Side-chain substitutions in a minibinder against phosphate acetyltransferase

The starting design was a 70-residue, three-helix minibinder that lay against a bacterial phosphate acetyltransferase, mainly through its first and third helices. All structures and binding outcomes described here were predicted by computation, and none came from an assay.

Target sequence: MKGLCSTDKYMRAILNKEKGLLPPKAVLSHVTVLSNPNYHKLLVIGDIAVIPAPDLTQKIAITNYVVKTAKAIGIAKPKVAIICATEQMLPHMPACVDAAIISKMADRGQITGCVVDGPLALDVALSKEAAAVKKLVSPVAGDSDCLVFPNLESANVFYKTNTQLCPGAQQAAIVAGAKAPCVLSSRSDSIDTKLNSIALAALTAN

Starting binder sequence: QSQREIWEERLKEVLRASEEGQRLREKVLSLAEDAEQEGSDESFMRLNLAMNELARKYAKDLAELRAANQ

Predicted structure:
Amino acid sequence: MKGLCSTDKYMRAILNKEKGLLPPKAVLSHVTVLSNPNYHKLLVIGDIAVIPAPDLTQKIAITNYVVKTAKAIGIAKPKVAIICATEQMLPHMPACVDAAIISKMADRGQITGCVVDGPLALDVALSKEAAAVKKLVSPVAGDSDCLVFPNLESANVFYKTNTQLCPGAQQAAIVAGAKAPCVLSSRSDSIDTKLNSIALAALTAN
Amino acid sequence: QSQREIWEERLKEVLRASEEGQRLREKVLSLAEDAEQEGSDESFMRLNLAMNELARKYAKDLAELRAANQ
Repeated sequence: MKGLCSTDKYMRAILNKEKGLLPPKAVLSHVTVLSNPNYHKLLVIGDIAVIPAPDLTQKIAITNYVVKTAKAIGIAKPKVAIICATEQMLPHMPACVDAAIISKMADRGQITGCVVDGPLALDVALSKEAAAVKKLVSPVAGDSDCLVFPNLESANVFYKTNTQLCPGAQQAAIVAGAKAPCVLSSRSDSIDTKLNSIALAALTAN
Repeated sequence: QSQREIWEERLKEVLRASEEGQRLREKVLSLAEDAEQEGSDESFMRLNLAMNELARKYAKDLAELRAANQ
């Protein structure tokens, strides 16, 4: 059912040539660090390119990957927003169910090193004013370091809105989940983005 | 110090971890130019393989530098 993107093809070729990097049951995911002058922090986001429709297990992996990446760039205890269309725990919206589970897992120490809240709509995740209008009390809302999206399409749209409509936005990206992070550049990446991604992969390798 | 400043300092630390950093950067620049002019899947594969080789070199050099400081 799920289509394979060209990103997956290049990624597997790279991993096959770097012997032993791909564990048998690896969840591979794309992680982007985004700098946008209109937001007061860096944003670490996933997954814009690799996992089209992540299930709960895959979203937990993405959550851990964005947390590790955020720590590697100097964010000691990342605030993670699990993005949905609403703040309500709606059982008929699988993304909201996943977000509630992941948020509670973090509260109970099953996901560590971070603070997680979700479901959160994007405006609430990025704006204290939006959170205040909705009367939401959250340790993450308005001050997110990391965004975990419900699917590839939503993450990709958010990413490209930033690169196409927001002057001064800059980015770096890796593929996480193998024994070492990988760099996977697209034709449209600037040379600065390519170099920043190389450095990000080196930082994220422990 | 802001998050952007910390991020920029960490990137600079990586890029200075090896005297080979300038040569490796120029290699990536050359392969990126070749890939843009050729436009082929093969040229982009060569670029991406080289970028990952350079990332591994930087990661190793950074890890060795950090271990020596323990």

The binder's first helix set Trp7 among hydrophobic target residues, including Leu42 and Ile73. Its third helix laid Met51 against the target's Val183 and Ile198, while the binder's Asn48 and Asn52 hydrogen-bonded to the target backbone. The second helix made little contact, but the loop after it reached the target's Arg187. Each step applied one or two substitutions to the running best.

The first step was Arg10Tyr, in the first helix, where the arginine rested against the target's Ile73 and Leu203. Computed binding stayed about level, and the starting design remained the running best. The tyrosine only grazed Leu203, which the binder's Trp7 now reached, suggesting that the arginine's packing was dispensable.

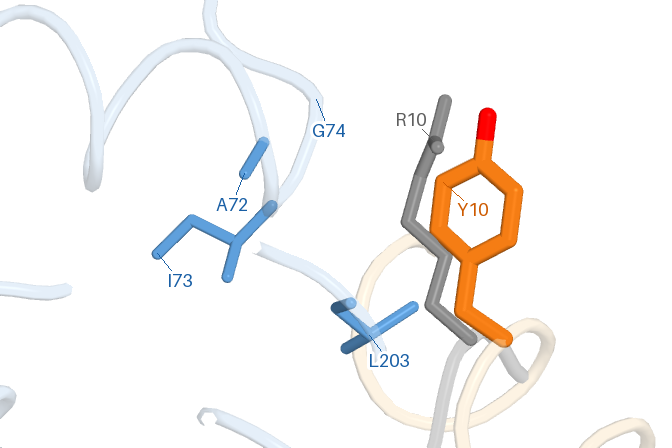
Arg10Tyr is shown with the old side chain in gray, the new one in orange, and target residues including Ile73 and Leu203 in blue. These views use one predicted model apiece and draw its polar contacts as dashes; the description keeps to bonds found in a majority of the models.

Met51Tyr changed the third-helix methionine that lay among the target's Val183, Ser185, Lys194 and Ile198. The variant was a far poorer predicted binder. Tyrosine kept those neighbors and hydrogen-bonded to the backbone of Lys194, but the binder's distant Arg4 lost its bonds to the target backbone. The rigid ring may have shifted the way the whole binder sat.

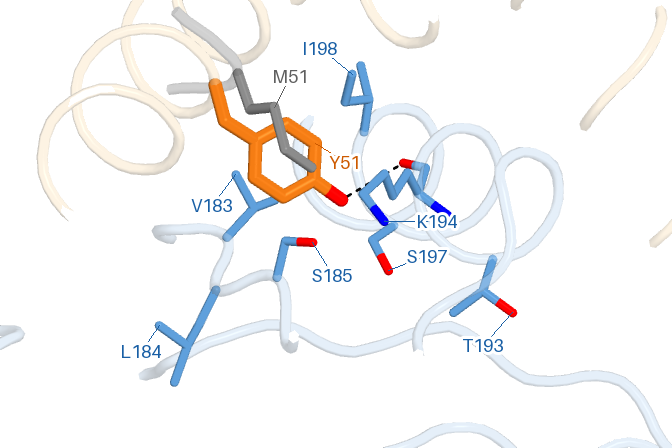
Met51Tyr is shown among target residues including Val183, Ser185, Lys194 and Ile198.

Next came Leu15Met, at a first-helix leucine that touched the target's Ala199. Computed binding went up, and the substitution was carried forward. Methionine kept that contact and also reached the target's Leu195, probably because its longer, unbranched chain could follow the hydrophobic face of that helix further.

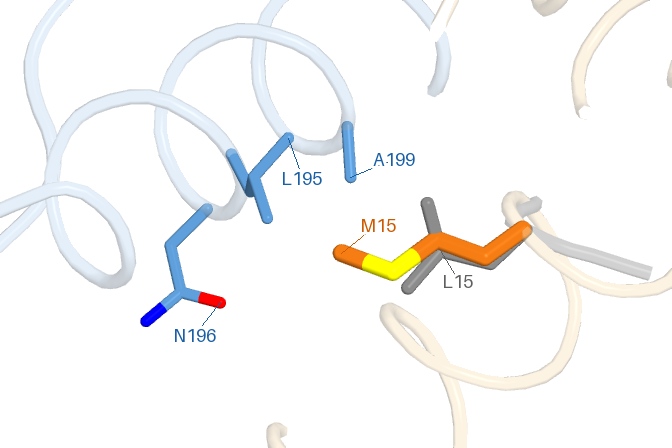
Leu15Met appears beside the target's Leu195, Asn196 and Ala199.

Arg10Gly removed a side chain that now hydrogen-bonded to the backbone of the target's Ala72, besides touching Ile73 and Leu203. The calculation had no clear preference, so arginine stayed. Glycine made only a glancing contact with Leu203, again implying that the arginine contributed less than its contacts suggested.

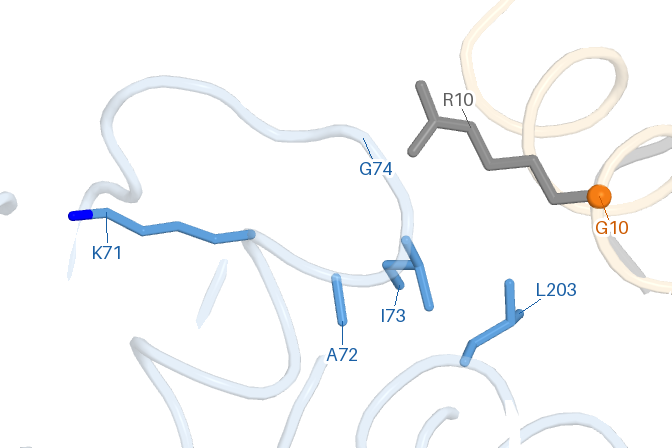
Arg10Gly is drawn with target residues including Ala72, Ile73 and Leu203.

Met51Phe put a ring without a hydroxyl where methionine met the target's Val183, Ser185, Lys194 and Ile198. It was disfavored by the calculation. Phenylalanine touched the same residues, but the binder's Met15 lost contact with the target's Leu195. Since both aromatic replacements fared worse, this site seemed to suit a slender, flexible side chain.

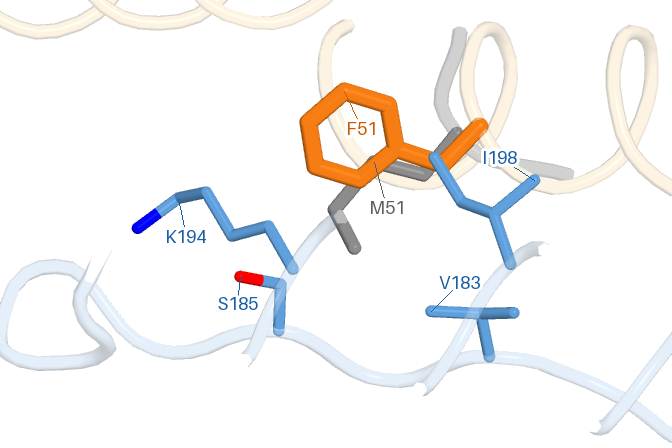
Met51Phe is shown with the target's Val183, Ser185, Lys194 and Ile198.

In the second helix, Ala32Pro replaced an alanine that just brushed the target's Ile191. Computed binding went down. Proline made no lasting contact, and the backbone of the binder's Gly39 lost its hydrogen bond to the target's Arg187. Proline lacks the amide hydrogen that a helix uses, so it may have distorted this helix and the following loop.

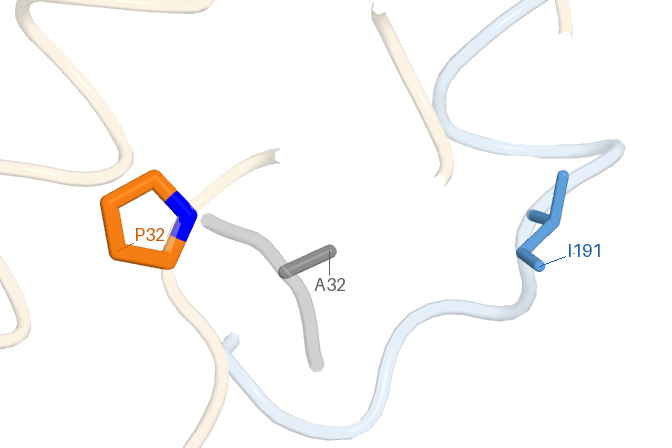
Ala32Pro is drawn near the target's Ile191.

Gln3Arg/Leu54Met changed a first-helix glutamine, which touched the target's Lys41, Leu42 and Ile75, and a third-helix leucine lying on the target's Ile198. The pair made a poorer predicted binder. Methionine kept the Ile198 contact. Arginine formed a salt bridge with the target's Asp145, but lost the glutamine's hydrogen bond to the Leu42 backbone and came close to the positive Lys41. Repulsion may have mattered, though neither substitution was tested alone.

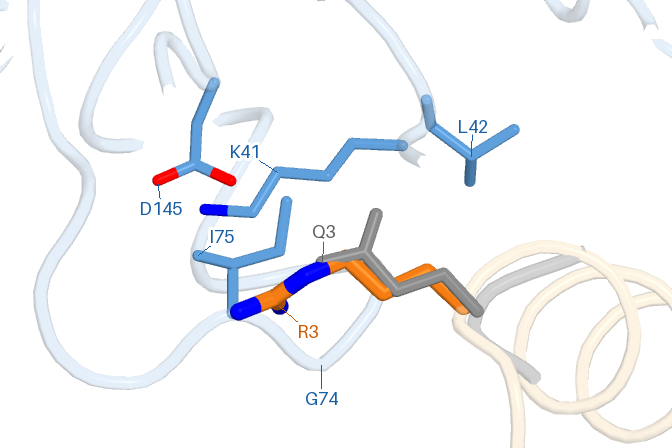
Gln3Arg appears with target residues including Lys41, Leu42 and Asp145.

Ser40Trp fell in the loop before the third helix, where serine lightly touched the target's Arg187. Computed binding went down sharply. Tryptophan lay against Arg187, while the binder's Gly39, Asp41 and Phe44 lost their respective hydrogen bond, salt bridge and packing with that arginine. The bulky ring apparently gained its contact by displacing those of its neighbors.

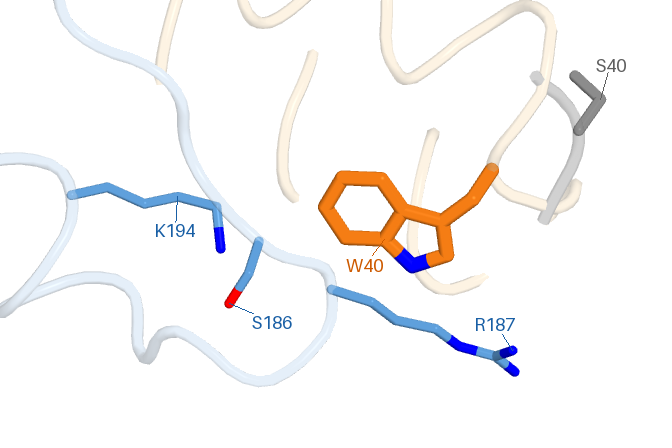
Ser40Trp is shown beside the target's Ser186, Arg187 and Lys194.

Leu54Phe/Ala59Arg enlarged two third-helix residues that rested on the target's Ile198 and Ala202, respectively. The calculation strongly disfavored the pair. Phenylalanine stayed on Ile198, while arginine met the target's Ala205 in place of Ala202. The closely fitted helices may have lacked room for the added bulk, but the separate effects could not be told apart.

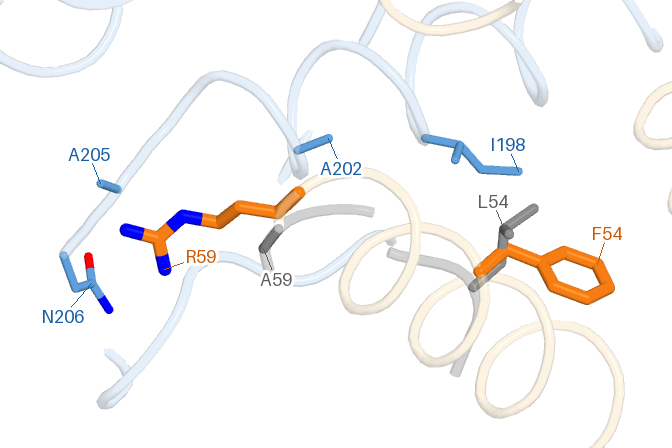
Leu54Phe/Ala59Arg is drawn with the target's Ile198, Ala202, Ala205 and Asn206.

Leu47Glu introduced a charge where a third-helix leucine leaned on the target's Lys194. Computed binding was essentially unchanged, and leucine was retained. Glutamate formed a salt bridge with the lysine, which perhaps only repaid the lost packing and the cost of drawing charges out of water.

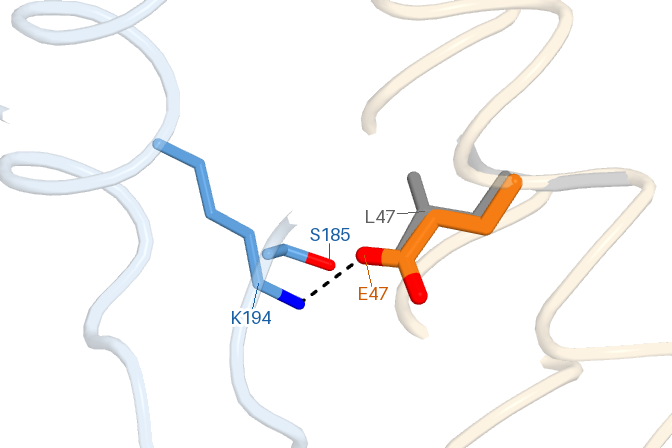
Leu47Glu appears next to the target's Ser185 and Lys194.

Asp34Glu lengthened a second-helix residue that had no stable contact with the target. The result was a better predicted binder and became the running best. Glutamate also stayed clear of the target, although the binder's Asp41 and Met45 gained contacts with the target's Lys9. No direct contact explained the gain, but glutamate generally suits helices better than aspartate and may have steadied the fold.

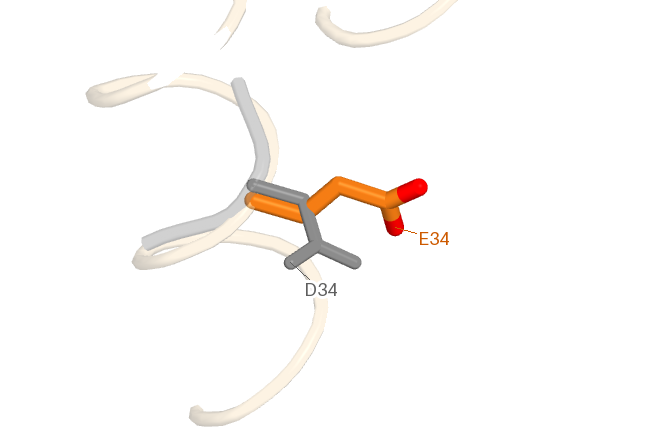
Asp34Glu is shown with no target residue close enough to be drawn.

Asn52Asp altered a third-helix asparagine that touched the target's Ile14 and Val183 and hydrogen-bonded to the Val183 backbone. This step was disfavored by the calculation. Aspartate still bonded to that backbone but lost the packing, plausibly because a charge was less welcome than a neutral amide between hydrophobic side chains.

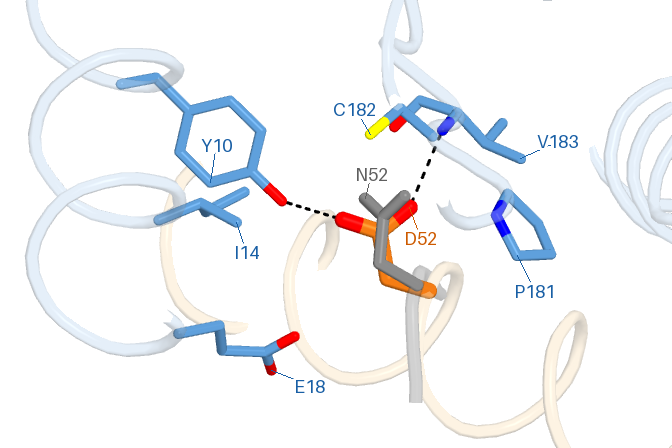
Asn52Asp is drawn among target residues including Ile14, Glu18 and Val183.

Gln3Thr/Leu11Lys changed two first-helix residues, the glutamine beside the target's Lys41, Leu42 and Ile75, and a leucine on the target's Asn196 and Ala199. Computed binding went up, and both were carried forward. Threonine kept the hydrogen bond to the Leu42 backbone, lysine made one to Asn196, and the binder's Trp7 gained contact with the target's Leu200 and Leu203. The helix may have settled more snugly, though neither substitution could be credited alone.

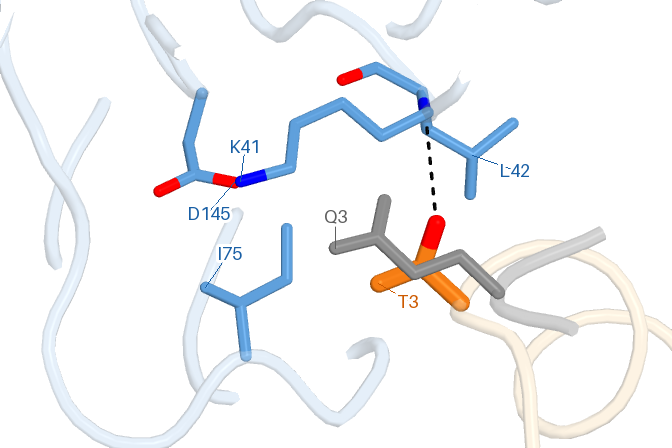
Gln3Thr is shown with the target's Lys41, Leu42, Ile75 and Asp145.

Trp7Asn replaced the first-helix tryptophan that lay among the target's Leu42, Ile73, Ala172, Leu200 and Leu203. This gave a far poorer predicted binder. Asparagine found no steady partner, and the binder's Thr3 and Arg4 lost hydrogen bonds to the target backbone. The large ring had probably anchored this end of the helix by filling a hydrophobic site that a small amide could not.

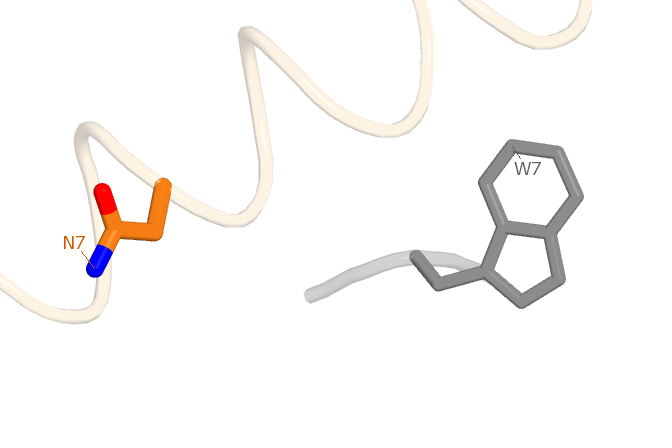
Trp7Asn is shown with the old binder laid onto the new pose and no target residue near enough to be drawn.

Asp41Tyr came at the start of the third helix, where aspartate formed salt bridges with the target's Lys9 and Arg187. The calculation rated the two designs about alike, and aspartate stayed. Tyrosine gave up the bridges and lay against the target's Tyr10, so aromatic packing may have offset the lost charge pairing.

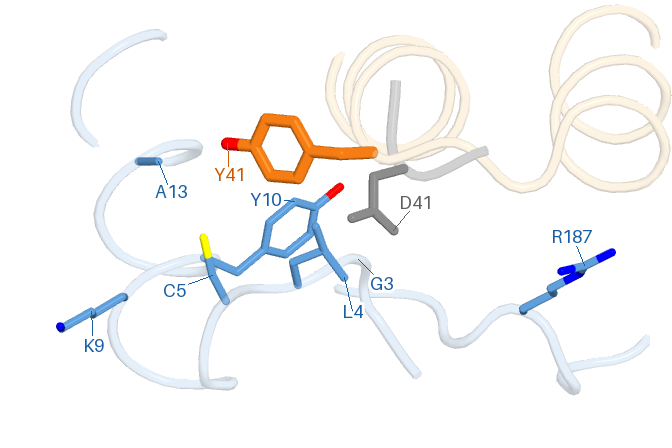
Asp41Tyr appears with target residues including Lys9, Tyr10 and Arg187.

Arg56Glu reversed the charge of a third-helix residue that paired with the target's Glu18 and hydrogen-bonded to the backbone of the target's Pro181. Computed binding hardly moved, leaving the running best in place. The new glutamate sat near the like-charged Glu18, so the contacts did not explain this tolerance.

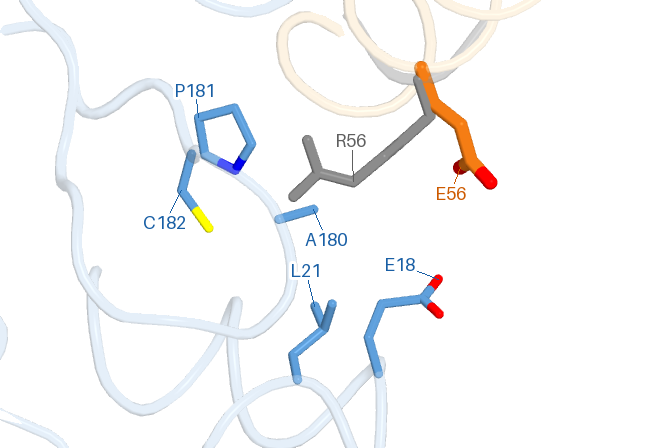
Arg56Glu is drawn with target residues including Glu18 and Pro181.

Leu49Met/Leu62Ser changed two third-helix leucines, the first on the target's Ile14 and Lys17, the second on its Leu203 and Asn206. The pair was neither favored nor disfavored by the calculation and was not kept. Methionine held the same partners, while serine lost steady contact. Leu62 may have mattered little, or new contacts from the binder's Lys11 and Met15 may have compensated.

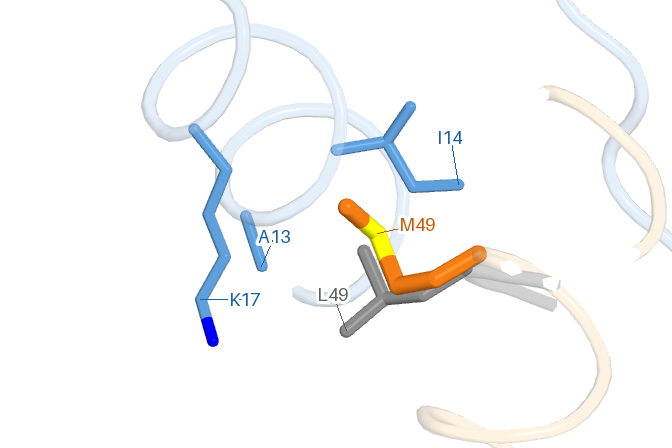
Leu49Met is shown beside the target's Ala13, Ile14 and Lys17.

Arg10Phe/Ala63Pro replaced the arginine that bonded to the backbone of the target's Lys71 and Ala72 and touched Ile73 and Leu203, along with a third-helix alanine that skimmed the target's Asn206. Computed binding went down steeply. Phenylalanine kept only Leu203, proline made no stable contact, and the binder's Leu62 came away from Asn206. Proline may have disturbed the helix, given that position 10 had tolerated other changes, but this step did not isolate it.

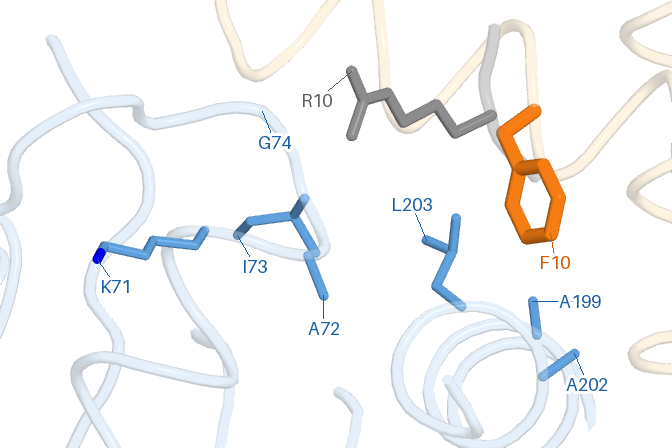
Arg10Phe appears among target residues including Lys71, Ala72, Ile73 and Leu203.

The best design overall carried Gln3Thr/Leu11Lys/Leu15Met/Asp34Glu and was a far better predicted binder than the start, with a confidently modelled interface.

Final binder sequence: QSTREIWEERKKEVMRASEEGQRLREKVLSLAEEAEQEGSDESFMRLNLAMNELARKYAKDLAELRAANQ

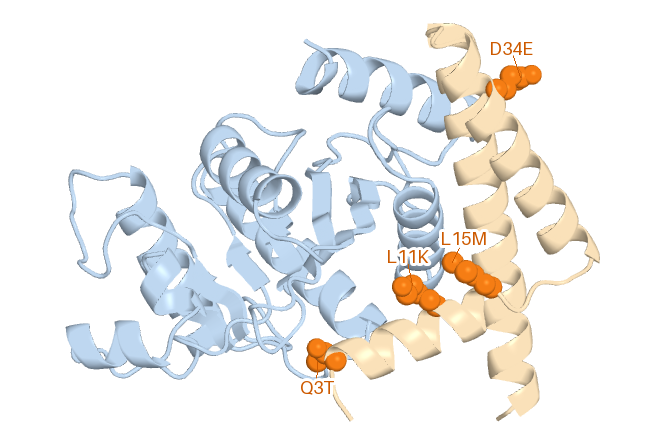
The final complex is shown with the target in pale blue, the binder in pale orange, and the side chains that differ from the start as orange spheres.

Against this target, the predictions favored a large hydrophobic anchor, tryptophan, at binder position 7, flexible methionine over an aromatic ring at 51, and a neutral amide over an acid at 52. They also favored methionine at 15, reaching the target's Leu195, the hydrogen-bonding combination of threonine at 3 and lysine at 11, and glutamate at 34, away from the interface. Binder positions 10, 41, 47 and 56 were more permissive, and adding or removing salt bridges at the last three made little computed difference.

The predictions disfavored a bulky residue at binder position 40, beside the target's Arg187, the joint enlargement of positions 54 and 59, and arginine at 3 combined with methionine at 54. Both variants with a proline in a helix also fared worse. Overall, the calculation favored intact helices, an uncrowded loop and modest adjustments around the binder's Trp7, Met51 and Asn52.